Side-chain substitutions in a minibinder against a Clostridium botulinum acetyltransferase

The starting design is a 63-residue minibinder that lays two helices against strands and loops near the C-terminus of its target, 2,3,4,5-tetrahydropyridine-2,6-dicarboxylate N-acetyltransferase from Clostridium botulinum. All structures and effects on binding here are computed predictions, not experimental measurements.

Target sequence: MSYNLTDPYEIARFIKESKKSTPVKVYVNGDLSKALMDDIEWYGANGFYILIGESDLIAKIILDNKHLIKHFRLENDRRNSAIPMLDLLEVDARIEPGAIIRDKVTIGKNAVVMMGAVINIGAEIGDGTMVDMNAVIGARGKLGKNVHLGAGAVVAGVLEPPSKEPCTIGDNVLIGANSVILEGVRIGSGSVVAAGSVVAEDVPEGVVVAGSPAKIIKLVDDKTKGKTQLLDDLRK

Starting binder sequence: SKEKEEEMKKIQKEMDEAKKKYRRKMEENKGDTPEAKEKREEILKEFAAEMQPLMKRMKAARQ

Helix 2 supplies most of the initial interface. Its L44 rests against target I217, K218 and L219, and F47 covers the hydrophobic strand residues V207, I216 and L219. Further along, M51 meets target P204, M55 meets D202 and P204, and R62 lies against the similarly charged R186. From helix 1, R23 contacts target L219 and hydrogen-bonds to the backbone of V220. Throughout, residues numbered up to 63 are the binder's, and higher numbers are the target's.

1. Y22T ranks better than the starting design. The tyrosine on helix 1 only grazes target L219, whereas threonine settles against it, although binder L44 gives up its own contact with that leucine. A compact side chain with a methyl group may fit beside L219 more easily than a large ring. This candidate becomes the running best.

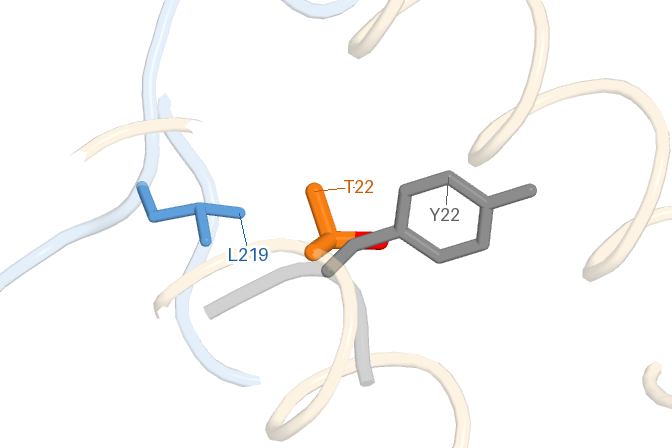
Y22T beside target L219, with the old side chain in gray, the new one in orange and the target in blue. Throughout, dashed lines are the polar contacts of just the one model drawn; the text follows the consensus of the predictions, so the two can differ.

2. M15Q+E38K+M55V is predicted to improve binding. On helix 1, Q15 gains a light touch on target P204. On helix 2, V55 keeps the methionine's contacts with D202 and P204, and position 38 has no lasting target contact in either form. Elsewhere, M51 reaches I216 and R62 forms a salt bridge with D202, while L44 loses I217. The gain cannot be assigned to any one substitution, and all three are carried forward.

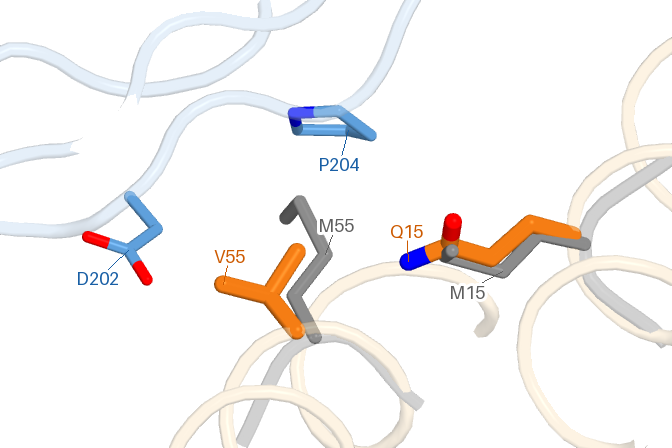
M55V and M15Q near target D202 and P204, with the old binder overlaid on the new pose.

3. R62E ranks worse than the running best and is dropped. Glutamate at the end of helix 2 turns the like-charge encounter with target R186 into a salt bridge, but gives up the bridge to D202. The pose shifts: K19 loses L219 and its hydrogen bond to the E205 backbone, M51 leaves I216, and D16 approaches the like-charged E205. These changes seem to outweigh both the new charge pair and a new hydrogen bond from Q12 to E205.

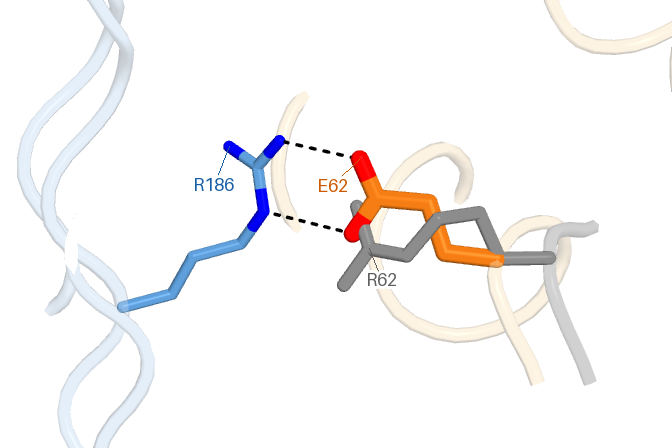
R62E and target R186, with the old binder overlaid on the new pose.

4. K19L+R23Q+F47Y gives a large predicted loss and is set aside. In the running best, K19 bonds to the backbone of target E205 and leans on L219, R23 skims G206, L219 and V220, and F47 covers the hydrophobic strand patch. The candidate cannot be placed reliably on the target, so there are no new contacts to compare and no single substitution to blame.

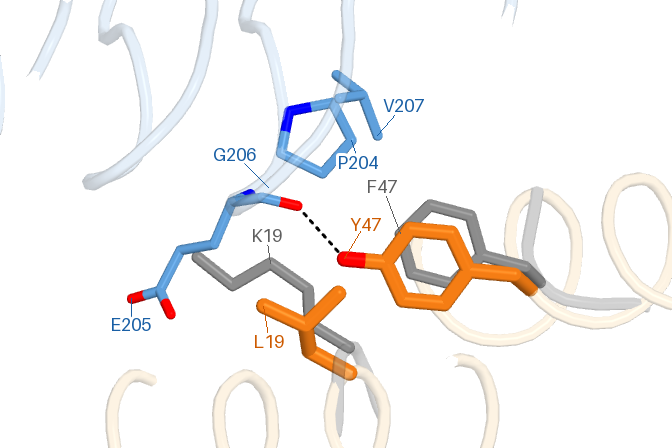
F47Y and K19L near target P204, E205, G206 and V207, with the old binder overlaid on the new pose.

5. With R62N, the modelled interaction gets much weaker, so R62 stays. The short, neutral asparagine hardly reaches target R186 and has no salt bridge to D202. K19 also loses its backbone hydrogen bond, M51 loses I216, and L44 moves from K218 to I216 and I217. Together with R62E, this suggests that arginine's reach and charge are worth more than relief from the nearby positive charge.

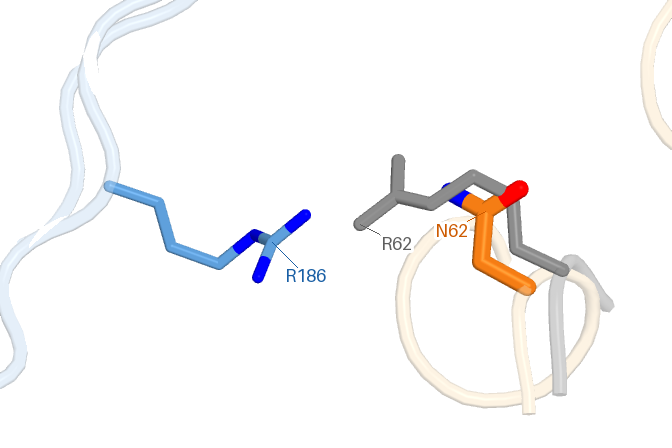
R62N beside target R186, with the old binder superimposed on the new pose.

6. Q12K+L44V+V55N ranks far worse and is not kept. K12 turns a faint contact with target E205 into a salt bridge, V44 meets I217 in place of K218, and N55 holds P204 but loses D202. M51 also leaves I216. Less hydrophobic bulk along helix 2 may cost more than the salt bridge returns, though the three effects are not separated.

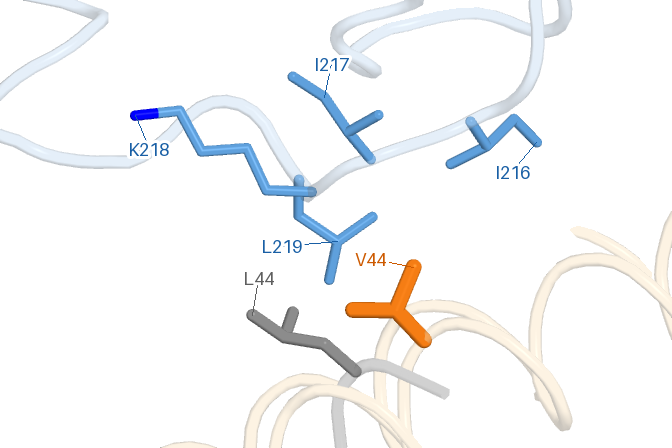
L44V against target I216, I217, K218 and L219.

7. M8A+Q15M+V55M leaves predicted binding about the same, and the running best stands. Position 8 has no stable target contact before or after, M15 loses the light touch on P204, and M55 meets D202 and P204 as valine does. In a shifted pose, L44 gains I216 and I217 and K59 meets R186, while F47 loses V207, M51 loses I216 and K19 loses its backbone bond. These changes may cancel; restoring both methionines is tolerated, at least alongside M8A.

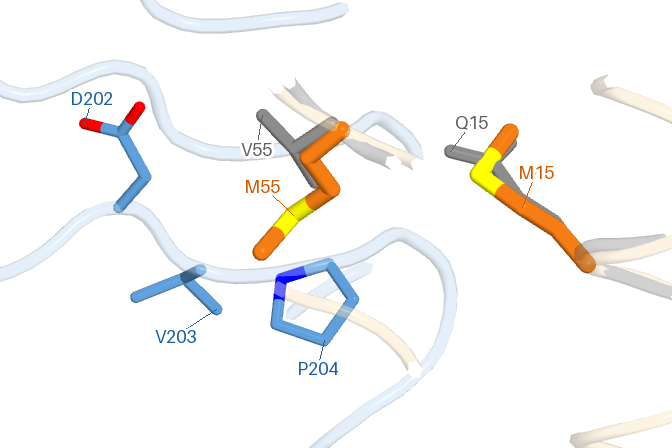
V55M and Q15M near target D202, V203 and P204, with the old binder overlaid on the new pose.

8. Q15V is predicted to impair binding severely, and glutamine is retained. Both side chains only brush target P204, but with valine present, K19 loses L219 and V55 loses P204. A new hydrogen bond from R62 to the G184 backbone does not make up the difference. Valine branches close to the backbone and favors helices less than glutamine or methionine, so it may disturb how the neighboring side chains are presented.

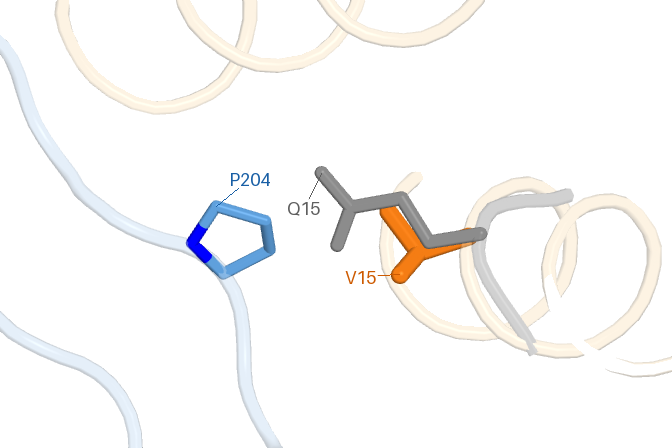
Q15V next to target P204.

9. K59A produces a large predicted loss and is discarded. Lysine and alanine at this helix 2 position both make only marginal contact with target D202, and the one contact gained is a hydrogen bond from Q52 to E201. The contacts do not explain the result, although removing a positive charge near an acidic loop residue could contribute.

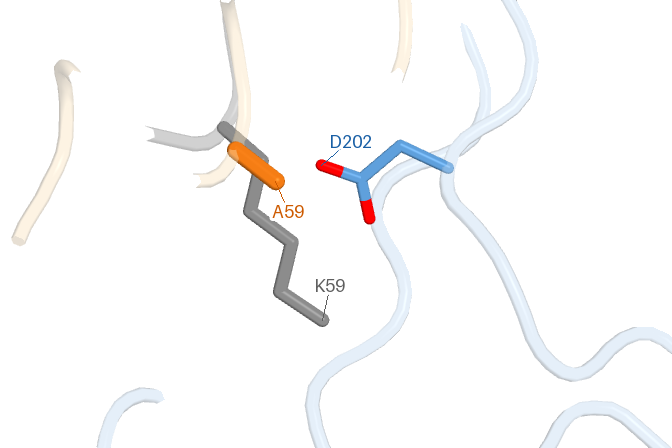
K59A next to target D202.

10. K13E+D16N+R23Q makes the modelled interaction much weaker, and none of it is kept. Positions 13 and 16 have no persistent target contact in either design. Q23 still skims L219 but no longer reaches G206 or V220, and K19 loses both its E205 backbone bond and its contact with L219. Helix 1 appears to lose much of its hold, though which substitution causes this is unresolved.

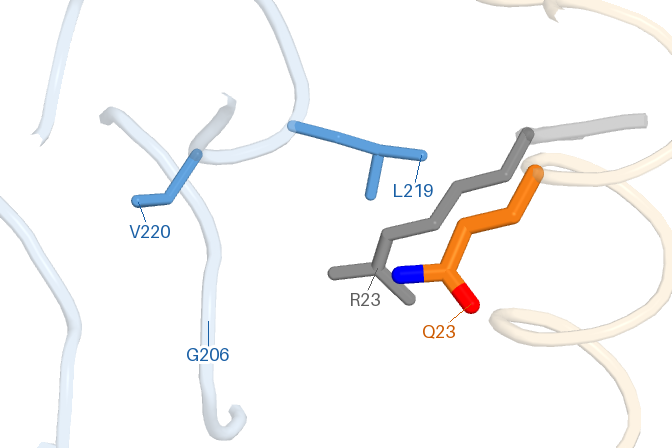
R23Q near target G206, L219 and V220.

11. F47Y alone ranks far worse, leaving the running best as it is. Phenylalanine lies against target V207, I216 and L219, while the tyrosine candidate has no dependable placement. The only chemical difference is a hydroxyl group, which is plausibly costly to bury among nonpolar side chains. This substitution could also account for much of the loss in candidate 4.

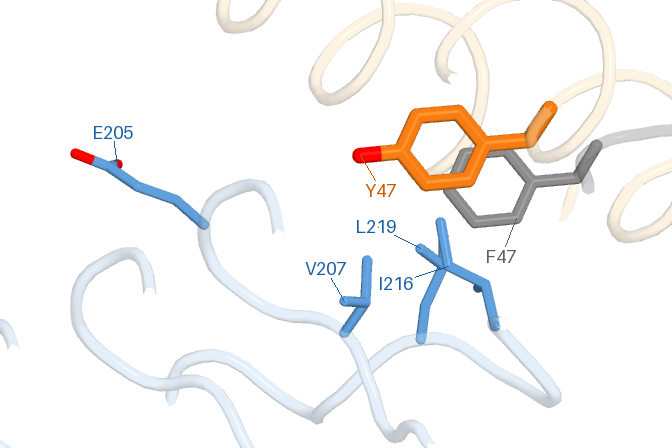
F47Y with target E205, V207, I216 and L219.

12. T22Y, which restores the starting residue, is predicted to impair binding, so T22 remains. This time tyrosine does rest against target L219, as threonine does, but the pose shifts. F47 loses V207, M51 loses I216, and L44 trades K218 for I216 and I217, while K59 gains a salt bridge with D202. The larger ring seems to fit only at the expense of helix 2 packing, consistent with candidate 1.

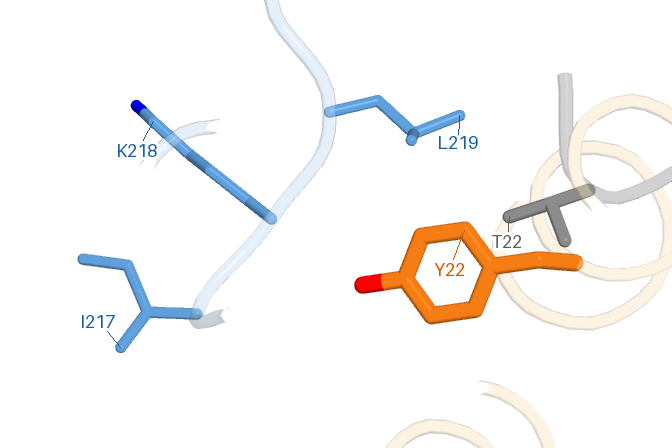
T22Y near target I217, K218 and L219, with the old binder superimposed on the new pose.

13. With Q52K the design ranks worse, and the substitution is dropped. Glutamine on helix 2 lightly touches target K215, whereas lysine makes no lasting contact. M51 loses I216, R62 loses its bridge to D202, and D16 comes close to E205. Repulsion between the new lysine and K215 is one possible cause.

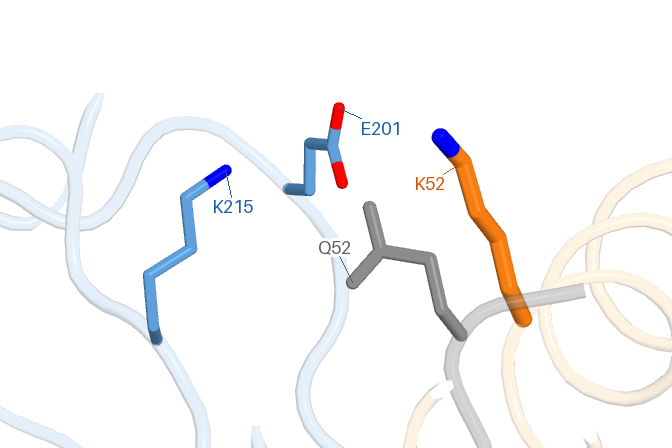
Q52K near target E201 and K215.

14. L44I brings a predicted gain. Leucine contacts only target K218 in the running best, while isoleucine lies against both I217 and K218. The salt bridge with D202 also passes from R62 to K59. The two side chains are the same size, so the benefit probably comes from shape, with isoleucine's branching better matched to the strand surface. This candidate becomes the running best.

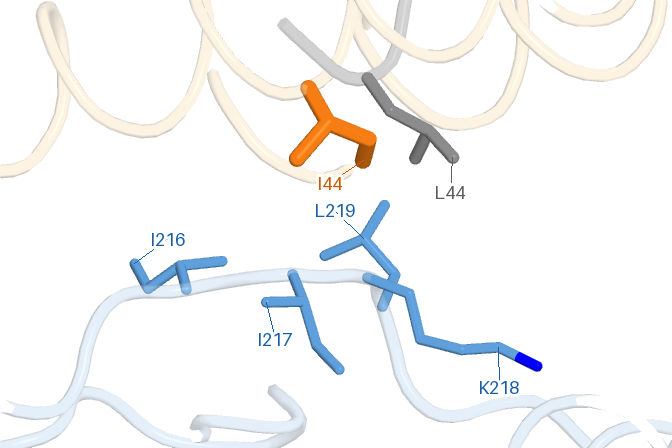
L44I against target I216, I217, K218 and L219.

15. For D16R+K19L+F47Y, the modelled interaction gets weaker, and the set is not kept. R16 gains a salt bridge with target E205, but L19, while still meeting L219, cannot make lysine's hydrogen bond to the E205 backbone. Y47 keeps I216 and L219 and loses V207. Elsewhere, Q12 bonds to E205, A48 meets I216 and I44 trades I217 for L219, while R23 loses its V220 backbone bond and V55 loses P204. As in candidate 6, a salt bridge to E205 is not enough to offset the accompanying changes.

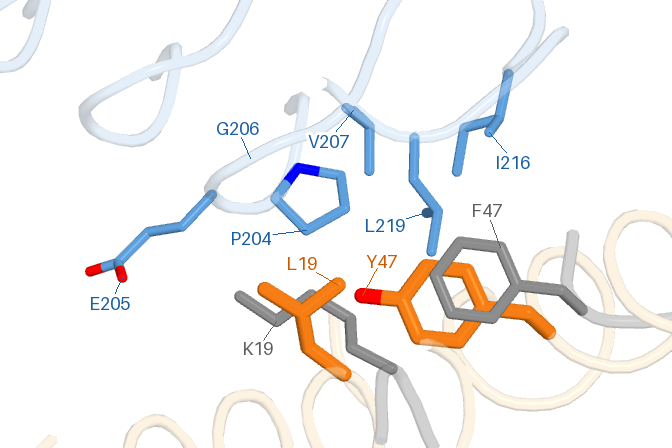
F47Y and K19L with target P204, E205, G206, V207, I216 and L219.

16. F47Y, now in the design carrying I44, ranks worse and is not adopted. Tyrosine reaches the same target residues as phenylalanine: V207, I216 and L219. However, K19 loses L219, V55 loses P204 and D16 nears the like-charged E205, while K59 bonds to the G184 backbone and R62 moves from R186 to E165. The predicted loss is smaller than in candidate 11, but accommodating the hydroxyl still appears to cost packing elsewhere.

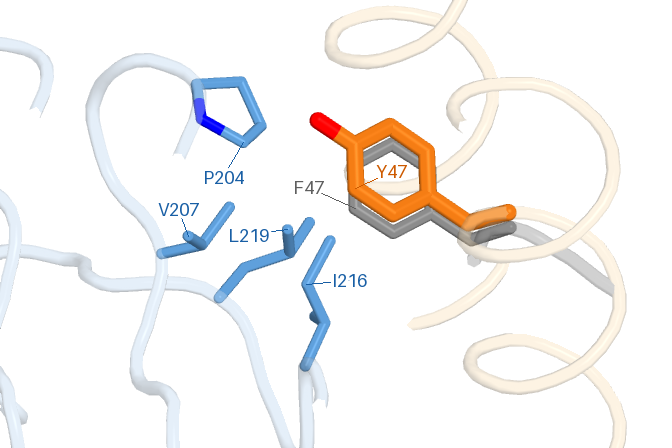
F47Y among target P204, V207, I216 and L219.

The best design overall is candidate 14, which carries M15Q+Y22T+E38K+L44I+M55V. It ranks far better than the starting design, and its interface is predicted with confidence.

Final binder sequence: SKEKEEEMKKIQKEQDEAKKKTRRKMEENKGDTPEAKKKREEIIKEFAAEMQPLVKRMKAARQ

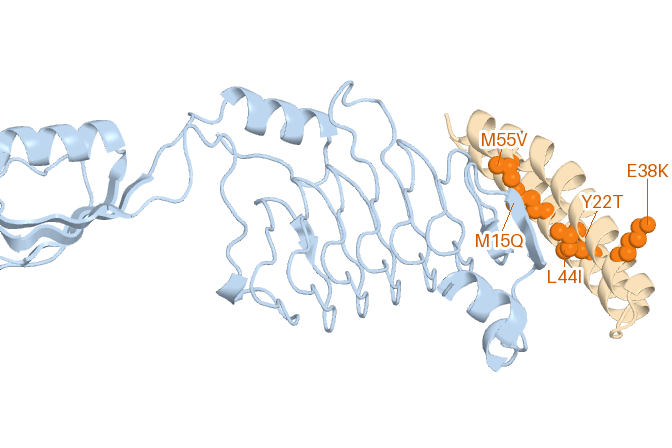
The whole final complex, with the target in pale blue, the binder in pale orange and side chains that differ from the start as orange spheres.

The predictions favor a binder that covers the target's strand residues V207 and I216 to L219 with closely fitting, mostly nonpolar side chains. That means phenylalanine at binder position 47, isoleucine in preference to leucine at 44, and compact threonine at 22. M51 and V55 extend this surface over target P204, with methionine also tolerated at 55 in the combination tried.

Around that core, the predictions favor long, positively charged side chains. K19 and R23 lie against target L219 while hydrogen-bonding to the backbone at E205 and V220, respectively, although neither is substituted on its own. K59 pairs with D202, and arginine at 62 is preferred to glutamate or asparagine despite the neighboring R186. The substitutions to avoid are tyrosine at 47 or 22, valine at 15, lysine at 52 and alanine at 59, along with those that add a salt bridge at the expense of existing packing and backbone hydrogen bonds.